Interviewer: The target is Cupin, from Pandoraea, possibly a single domain of it: MTASSTPSLITFAPAQAGEAIFDHPAEARRVSGNPQRVTRPFYTDALGEFDCGEWTCEPGAWCIAFGPHRQEYFSIIEGRIRISDLEGNASEFGPGDACVIPAGFEGVFEVVEPVRKHFVMFERKAT

The starting minibinder is: GKKKKEEQEEKAKKLLFLVMKAFFLAERVGMSERKLEELGRIMRKLQRDKNDPKAIRKHKKELARIIEELVEEDSAFSSLKEELEKI

Designer: Every structure here, and every gain, loss or lack of change, is a computational estimate rather than a measurement.

Interviewer: The first trial is R44D, in the binder's second helix. What happens?

Designer: It scores far below the starting design, our baseline. Binder Arg44 hydrogen-bonds to the backbone of target Glu27 and lies against target Arg30 and Val31. With aspartate, the model cannot place the binder reliably. A short, acidic side chain probably can neither reach that backbone nor donate a hydrogen bond to it.

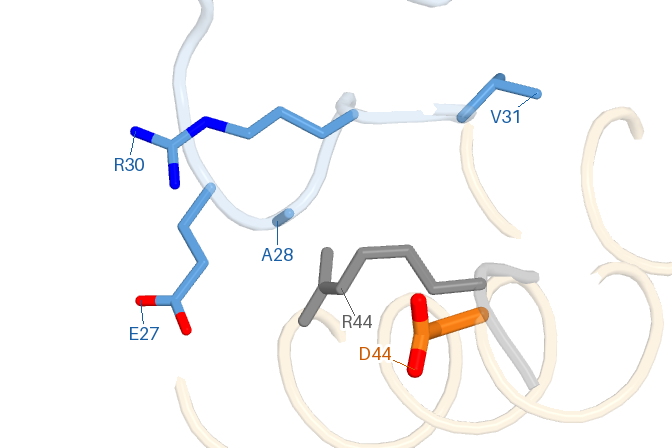
R44D near target Glu27, Ala28, Arg30 and Val31, with the old side chain gray, the new one orange and target residues blue. Dashes in these pictures mark polar contacts in a single prediction; a bond that most other predictions lack is treated as absent in the text.

Interviewer: What about L16I, in the first helix?

Designer: That substitution is predicted to be harmful. Neither side chain keeps a steady hold on the target, so contacts don't explain it. Isoleucine branches close to the backbone and may suit the helix less well.

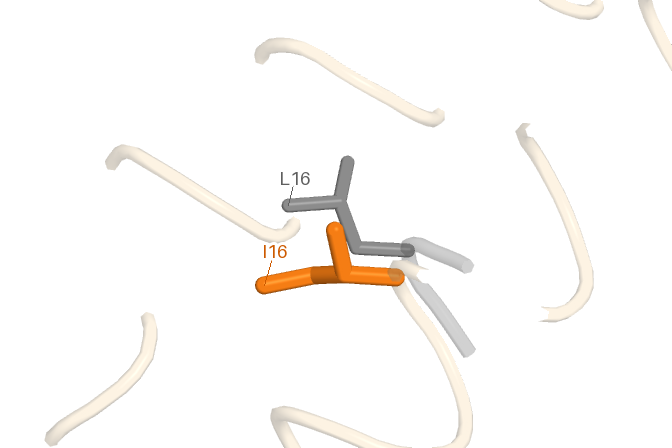
L16I, with no target residue near enough to draw.

Interviewer: How does R44Y fare?

Designer: It scores below the baseline, and its docking is uncertain. Tyrosine is large and can donate a hydrogen bond, but its stiff, uncharged ring seems a poor substitute for arginine's flexible reach toward the target backbone.

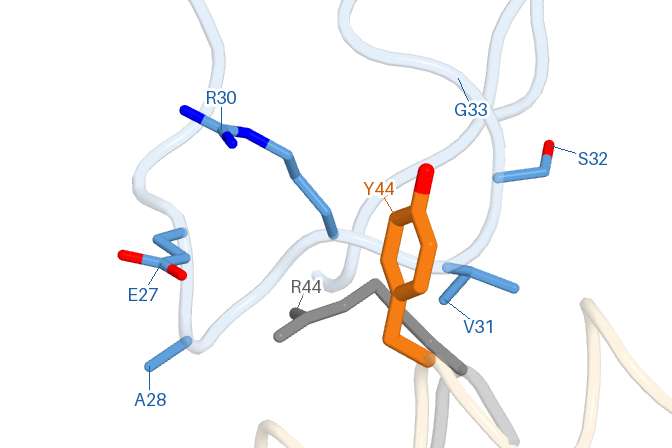
R44Y beside target Glu27, Ala28, Arg30, Val31, Ser32 and Gly33.

Interviewer: And F23Y together with E37K?

Designer: The pair is predicted to be harmful. Binder Tyr23, in the first helix, rests against target Ala28 and Arg29 as phenylalanine does. Position 37, in the second helix, only grazes target Ala28 with either charge. These contacts reveal no cause, and neither substitution can be singled out.

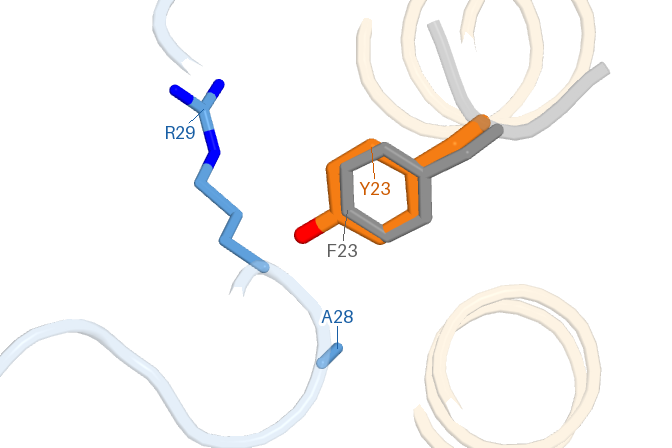
F23Y with target Ala28 and Arg29.

Interviewer: What does F23V do?

Designer: It scores far above the baseline and takes its place. Valine keeps the contact with target Ala28 and gives up Arg29, which binder Phe24 now meets. Binder Phe17 also gains target Glu87, although binder Glu37 comes close to the like-charged target Glu27. My inference is that removing a bulky ring lets the helix settle better against the target.

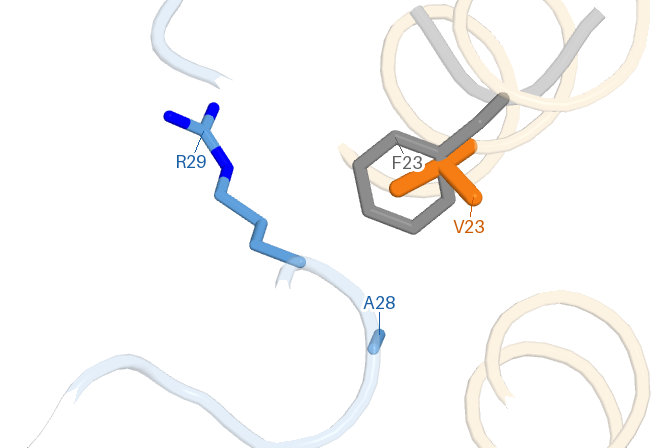
F23V with target Ala28 and Arg29.

Interviewer: From that baseline, what about V23K?

Designer: Lysine is predicted to be very harmful. Where valine touches target Ala28, the variant has no dependable binding arrangement. A long, positive side chain may be unwelcome so near target Arg29.

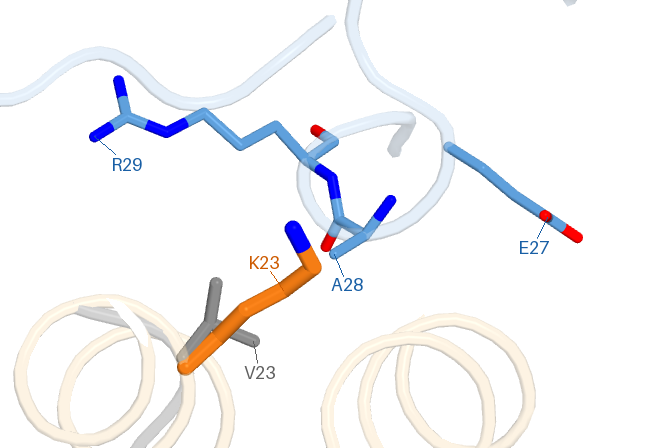
V23K laid onto the earlier design's pose, with target Glu27, Ala28 and Arg29.

Interviewer: Next is R44N.

Designer: This falls far below the baseline. By now binder Arg44 hydrogen-bonds to the backbones of target Glu27 and Arg30, forms a salt bridge with Glu27, and lies along Arg30 and Val31. Asparagine leaves the binder's placement unresolved. Since it is neutral, negative charge cannot be the whole problem at this position; length probably matters too.

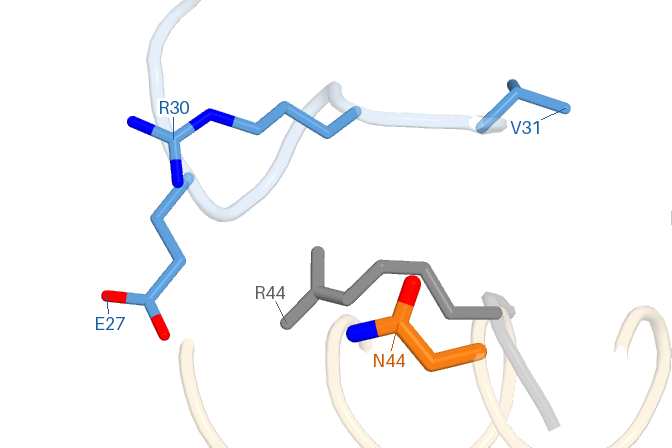
R44N with target Glu27, Arg30 and Val31.

Interviewer: Suppose the first helix takes both F17A and E27S?

Designer: Together they score far below the baseline. Binder Phe17 covers target Leu86, Glu87 and Gly88, whereas alanine reaches only Glu87. Binder Glu27 has a salt bridge with target Arg29, which serine trades for a hydrogen bond to the Ala28 backbone.

The pose also shifts. Binder Lys13 hydrogen-bonds to target Asn89, binder Met20 leaves target Cys63 and picks up Ser84 and Asp85, and binder Val23 and Phe24 lose target Ala28 and Arg29, respectively. Losing either the ring or the charge pair could be responsible.

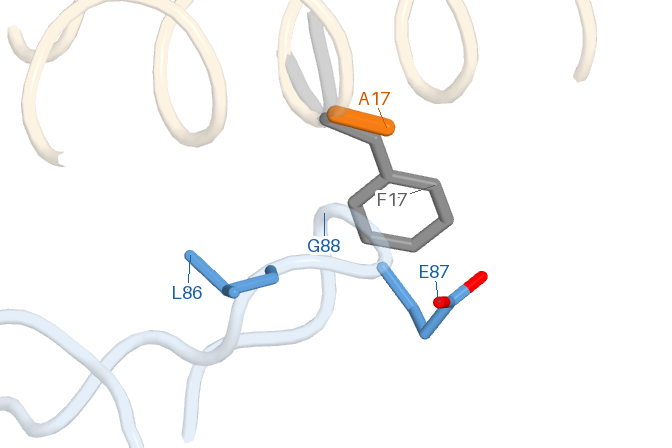
F17A with target Leu86, Glu87 and Gly88, the old binder laid onto the new pose.

Interviewer: What comes of Q47N, in the second helix?

Designer: It is predicted to be helpful, and it is carried forward. Both amides lie against target Val31, so the contacts don't account for the gain. The shorter one may simply fit more easily beside that loop.

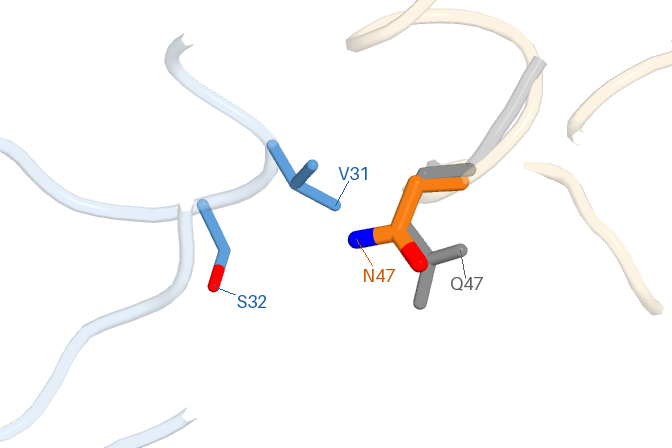
Q47N with target Val31 and Ser32.

Interviewer: And I56V, in the third helix?

Designer: That looks harmless in the prediction, scoring about level, so the baseline keeps isoleucine. Neither residue makes lasting contact with the target, and the binder apparently tolerates one methyl group fewer here.

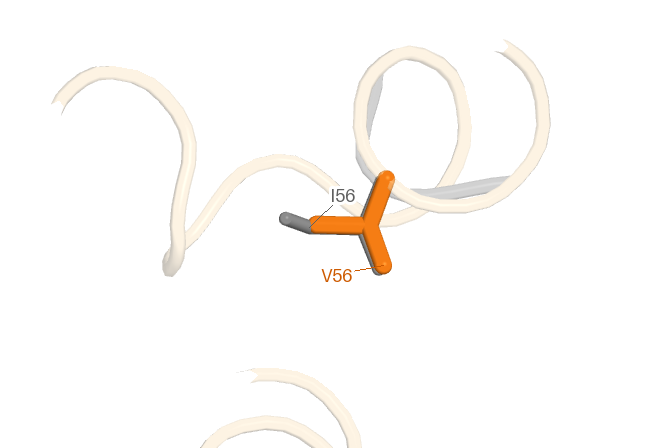
I56V, with no target residue close enough to show.

Interviewer: How do F24L and L36F do together?

Designer: They score below the baseline. Binder Phe24 touches target Arg29, Cys63, Ile64, Ala65 and Glu106, and leucine gives up Arg29 and Ile64. In the second helix, Phe36 presses against target Ala28, which Leu36 only brushes. Binder Val23 loses Ala28, while binder Met20 gains target Val31. This pair alone cannot tell us which substitution costs more.

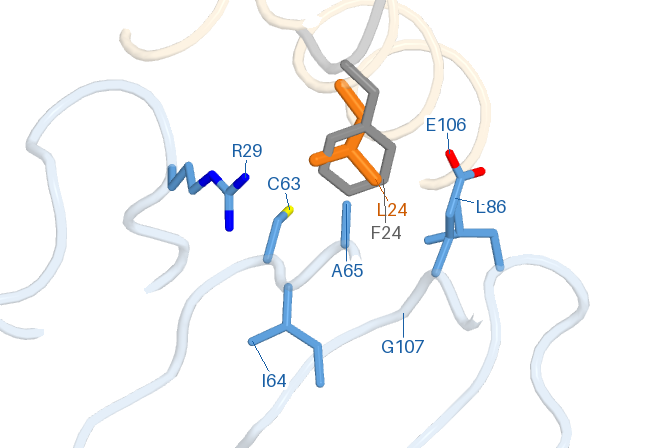
F24L among target Arg29, Cys63, Ile64, Ala65, Leu86, Glu106 and Gly107.

Interviewer: Then what about L36F alone?

Designer: By itself, it is predicted to be harmful. The ring again meets target Ala28, and binder Met43 loses target Arg30. Bulk here may nudge the second helix out of position, so an added contact need not be a gain. It could also explain the preceding result without implicating Leu24.

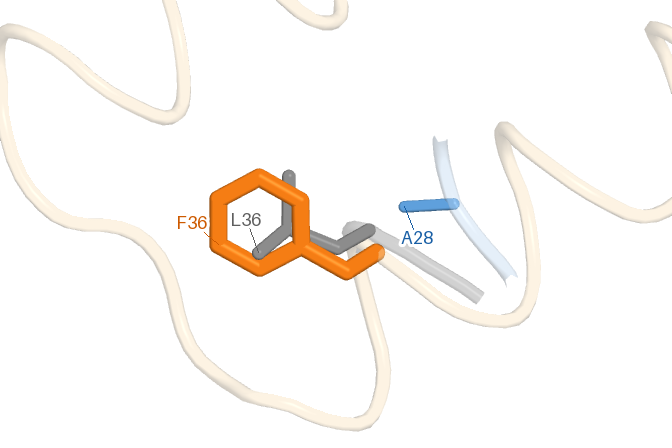
L36F beside target Ala28.

Interviewer: The next trial combines F17L and M20Q.

Designer: The combination comes in below the baseline. Binder Leu17 keeps target Leu86 and Gly88 but not Glu87. Gln20 keeps methionine's contacts with target Cys63 and Val108 but not Leu86. Binder Val23 also loses target Ala28, and binder Met43 loses target Arg30. A smaller side chain and a polar one plausibly cover this greasy patch less well, though their effects cannot be separated.

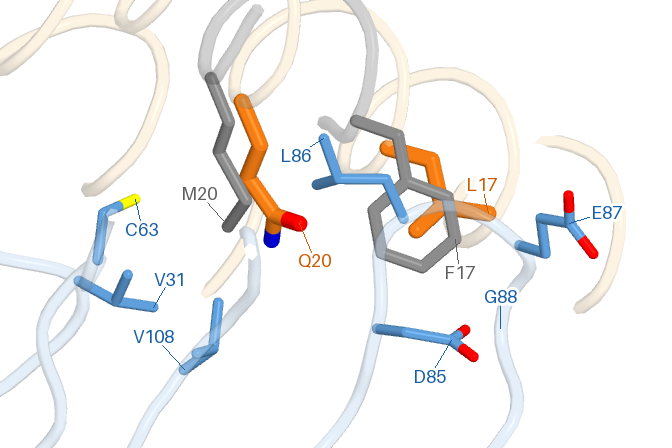
F17L and M20Q with target Val31, Cys63, Asp85, Leu86, Glu87, Gly88 and Val108.

Interviewer: What does R44D do on the present baseline?

Designer: Once again it is predicted to be very harmful. Arginine's backbone hydrogen bonds and its salt bridge with target Glu27 give way to a complex the model cannot settle. The gains at binder positions 23 and 47 do not seem to make Arg44 dispensable.

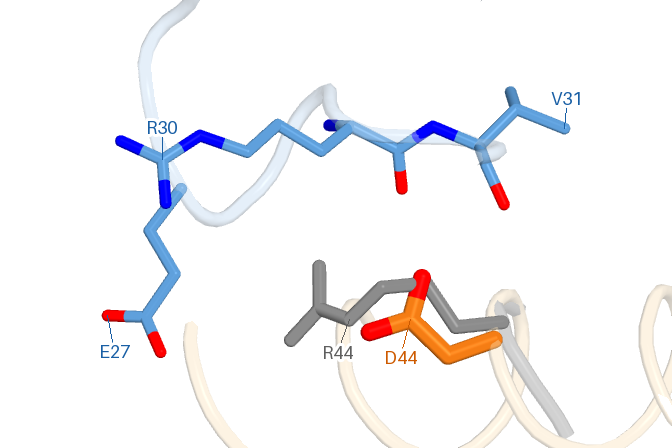
R44D laid onto the earlier design's pose, with target Glu27, Arg30 and Val31.

Interviewer: And F24L paired with E37M?

Designer: This pair scores above the baseline and replaces it. Binder Leu24 retains only target Ala65 and Glu106. Met37 lies against target Glu27, where glutamate had put two negative charges close together. Binder Met20 gains target Val31, while binder Val23 loses target Ala28 and binder Arg44 loses its salt bridge.

Relieving the repulsion is a plausible reason, but neither substitution appears alone, so the credit belongs to the pair. The result also suggests that Arg44's backbone hydrogen bonds matter more than its salt bridge.

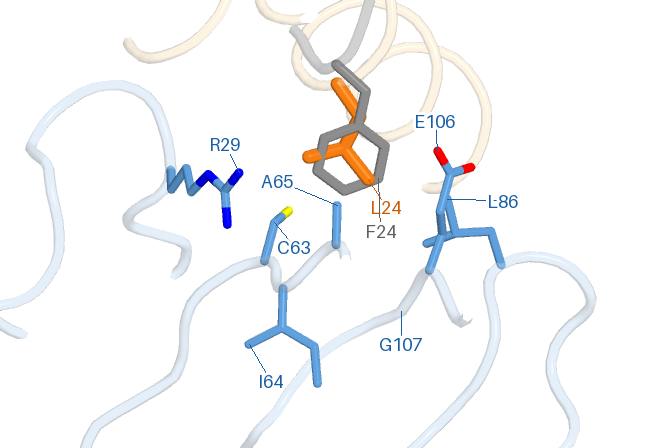
F24L with target Arg29, Cys63, Ile64, Ala65, Leu86, Glu106 and Gly107.

Interviewer: What about F17I with G40F?

Designer: The variant scores far below the baseline, and no trustworthy pose emerges. Isoleucine replaces the ring covering target Leu86, Glu87 and Gly88. Binder Gly40, in the second helix, skims target Ala28 and Arg30, so phenylalanine may have no room there. Either change could be the cause.

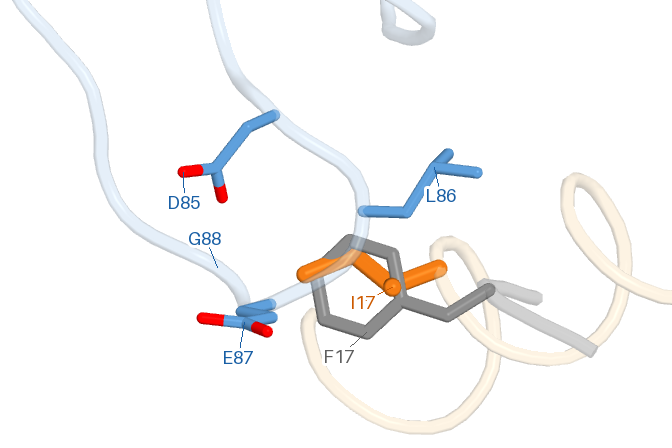
F17I with target Asp85, Leu86, Glu87 and Gly88.

Interviewer: How does L36K turn out?

Designer: It is predicted to be harmless, with no clear gain, so leucine stays. Both residues only brush target Ala28. Flexible lysine can presumably turn toward solvent, avoiding the crowding suspected with phenylalanine.

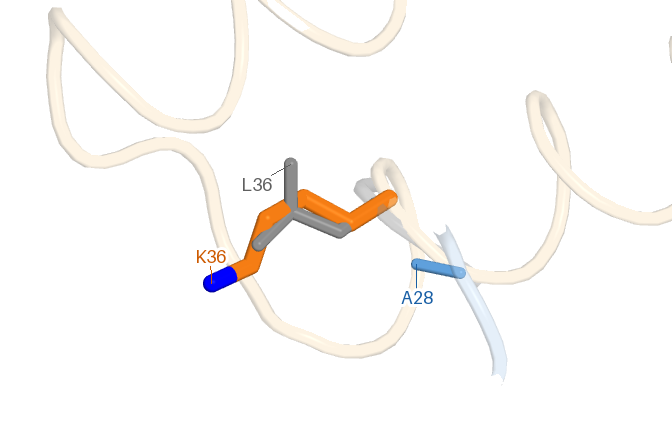
L36K beside target Ala28.

Interviewer: Which design is best overall?

Designer: The one carrying F23V, F24L, E37M and Q47N. It scores far above the start, and its interface is predicted with confidence. Its sequence is: GKKKKEEQEEKAKKLLFLVMKAVLLAERVGMSERKLMELGRIMRKLNRDKNDPKAIRKHKKELARIIEELVEEDSAFSSLKEELEKI

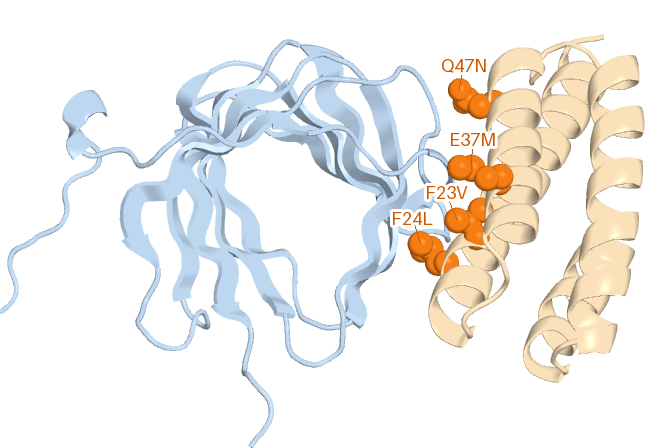
The final complex, with the target pale blue, the binder pale orange and side chains that differ from the start as orange spheres.

Interviewer: So what does this target want from a binder?

Designer: The predictions favor a first helix that brings nonpolar side chains to the target's strands and loops: Phe17 over target Leu86 to Gly88, Met20 against Val31, Cys63, Leu86 and Val108, and Leu24 at Ala65 and Glu106. Binder Lys21 adds contact with target Leu86, and binder Glu27 and Arg28 pair with target Arg29 and Glu106, respectively. None of these positions is changed alone, so their individual importance is uncertain.

On the second helix, the predictions favor Arg44 reaching the backbone of target Glu27 and Arg30, with binder Met43 and Asn47 against target Val31. They prefer small, nonpolar valine at binder position 23 and, at least alongside Leu24, uncharged methionine at 37.

They argue against aspartate, asparagine or tyrosine at 44, lysine or a ring at 23, phenylalanine at 36 and isoleucine at 16. More tentatively, they disfavor replacing Phe17, making position 20 polar or adding bulk at Gly40.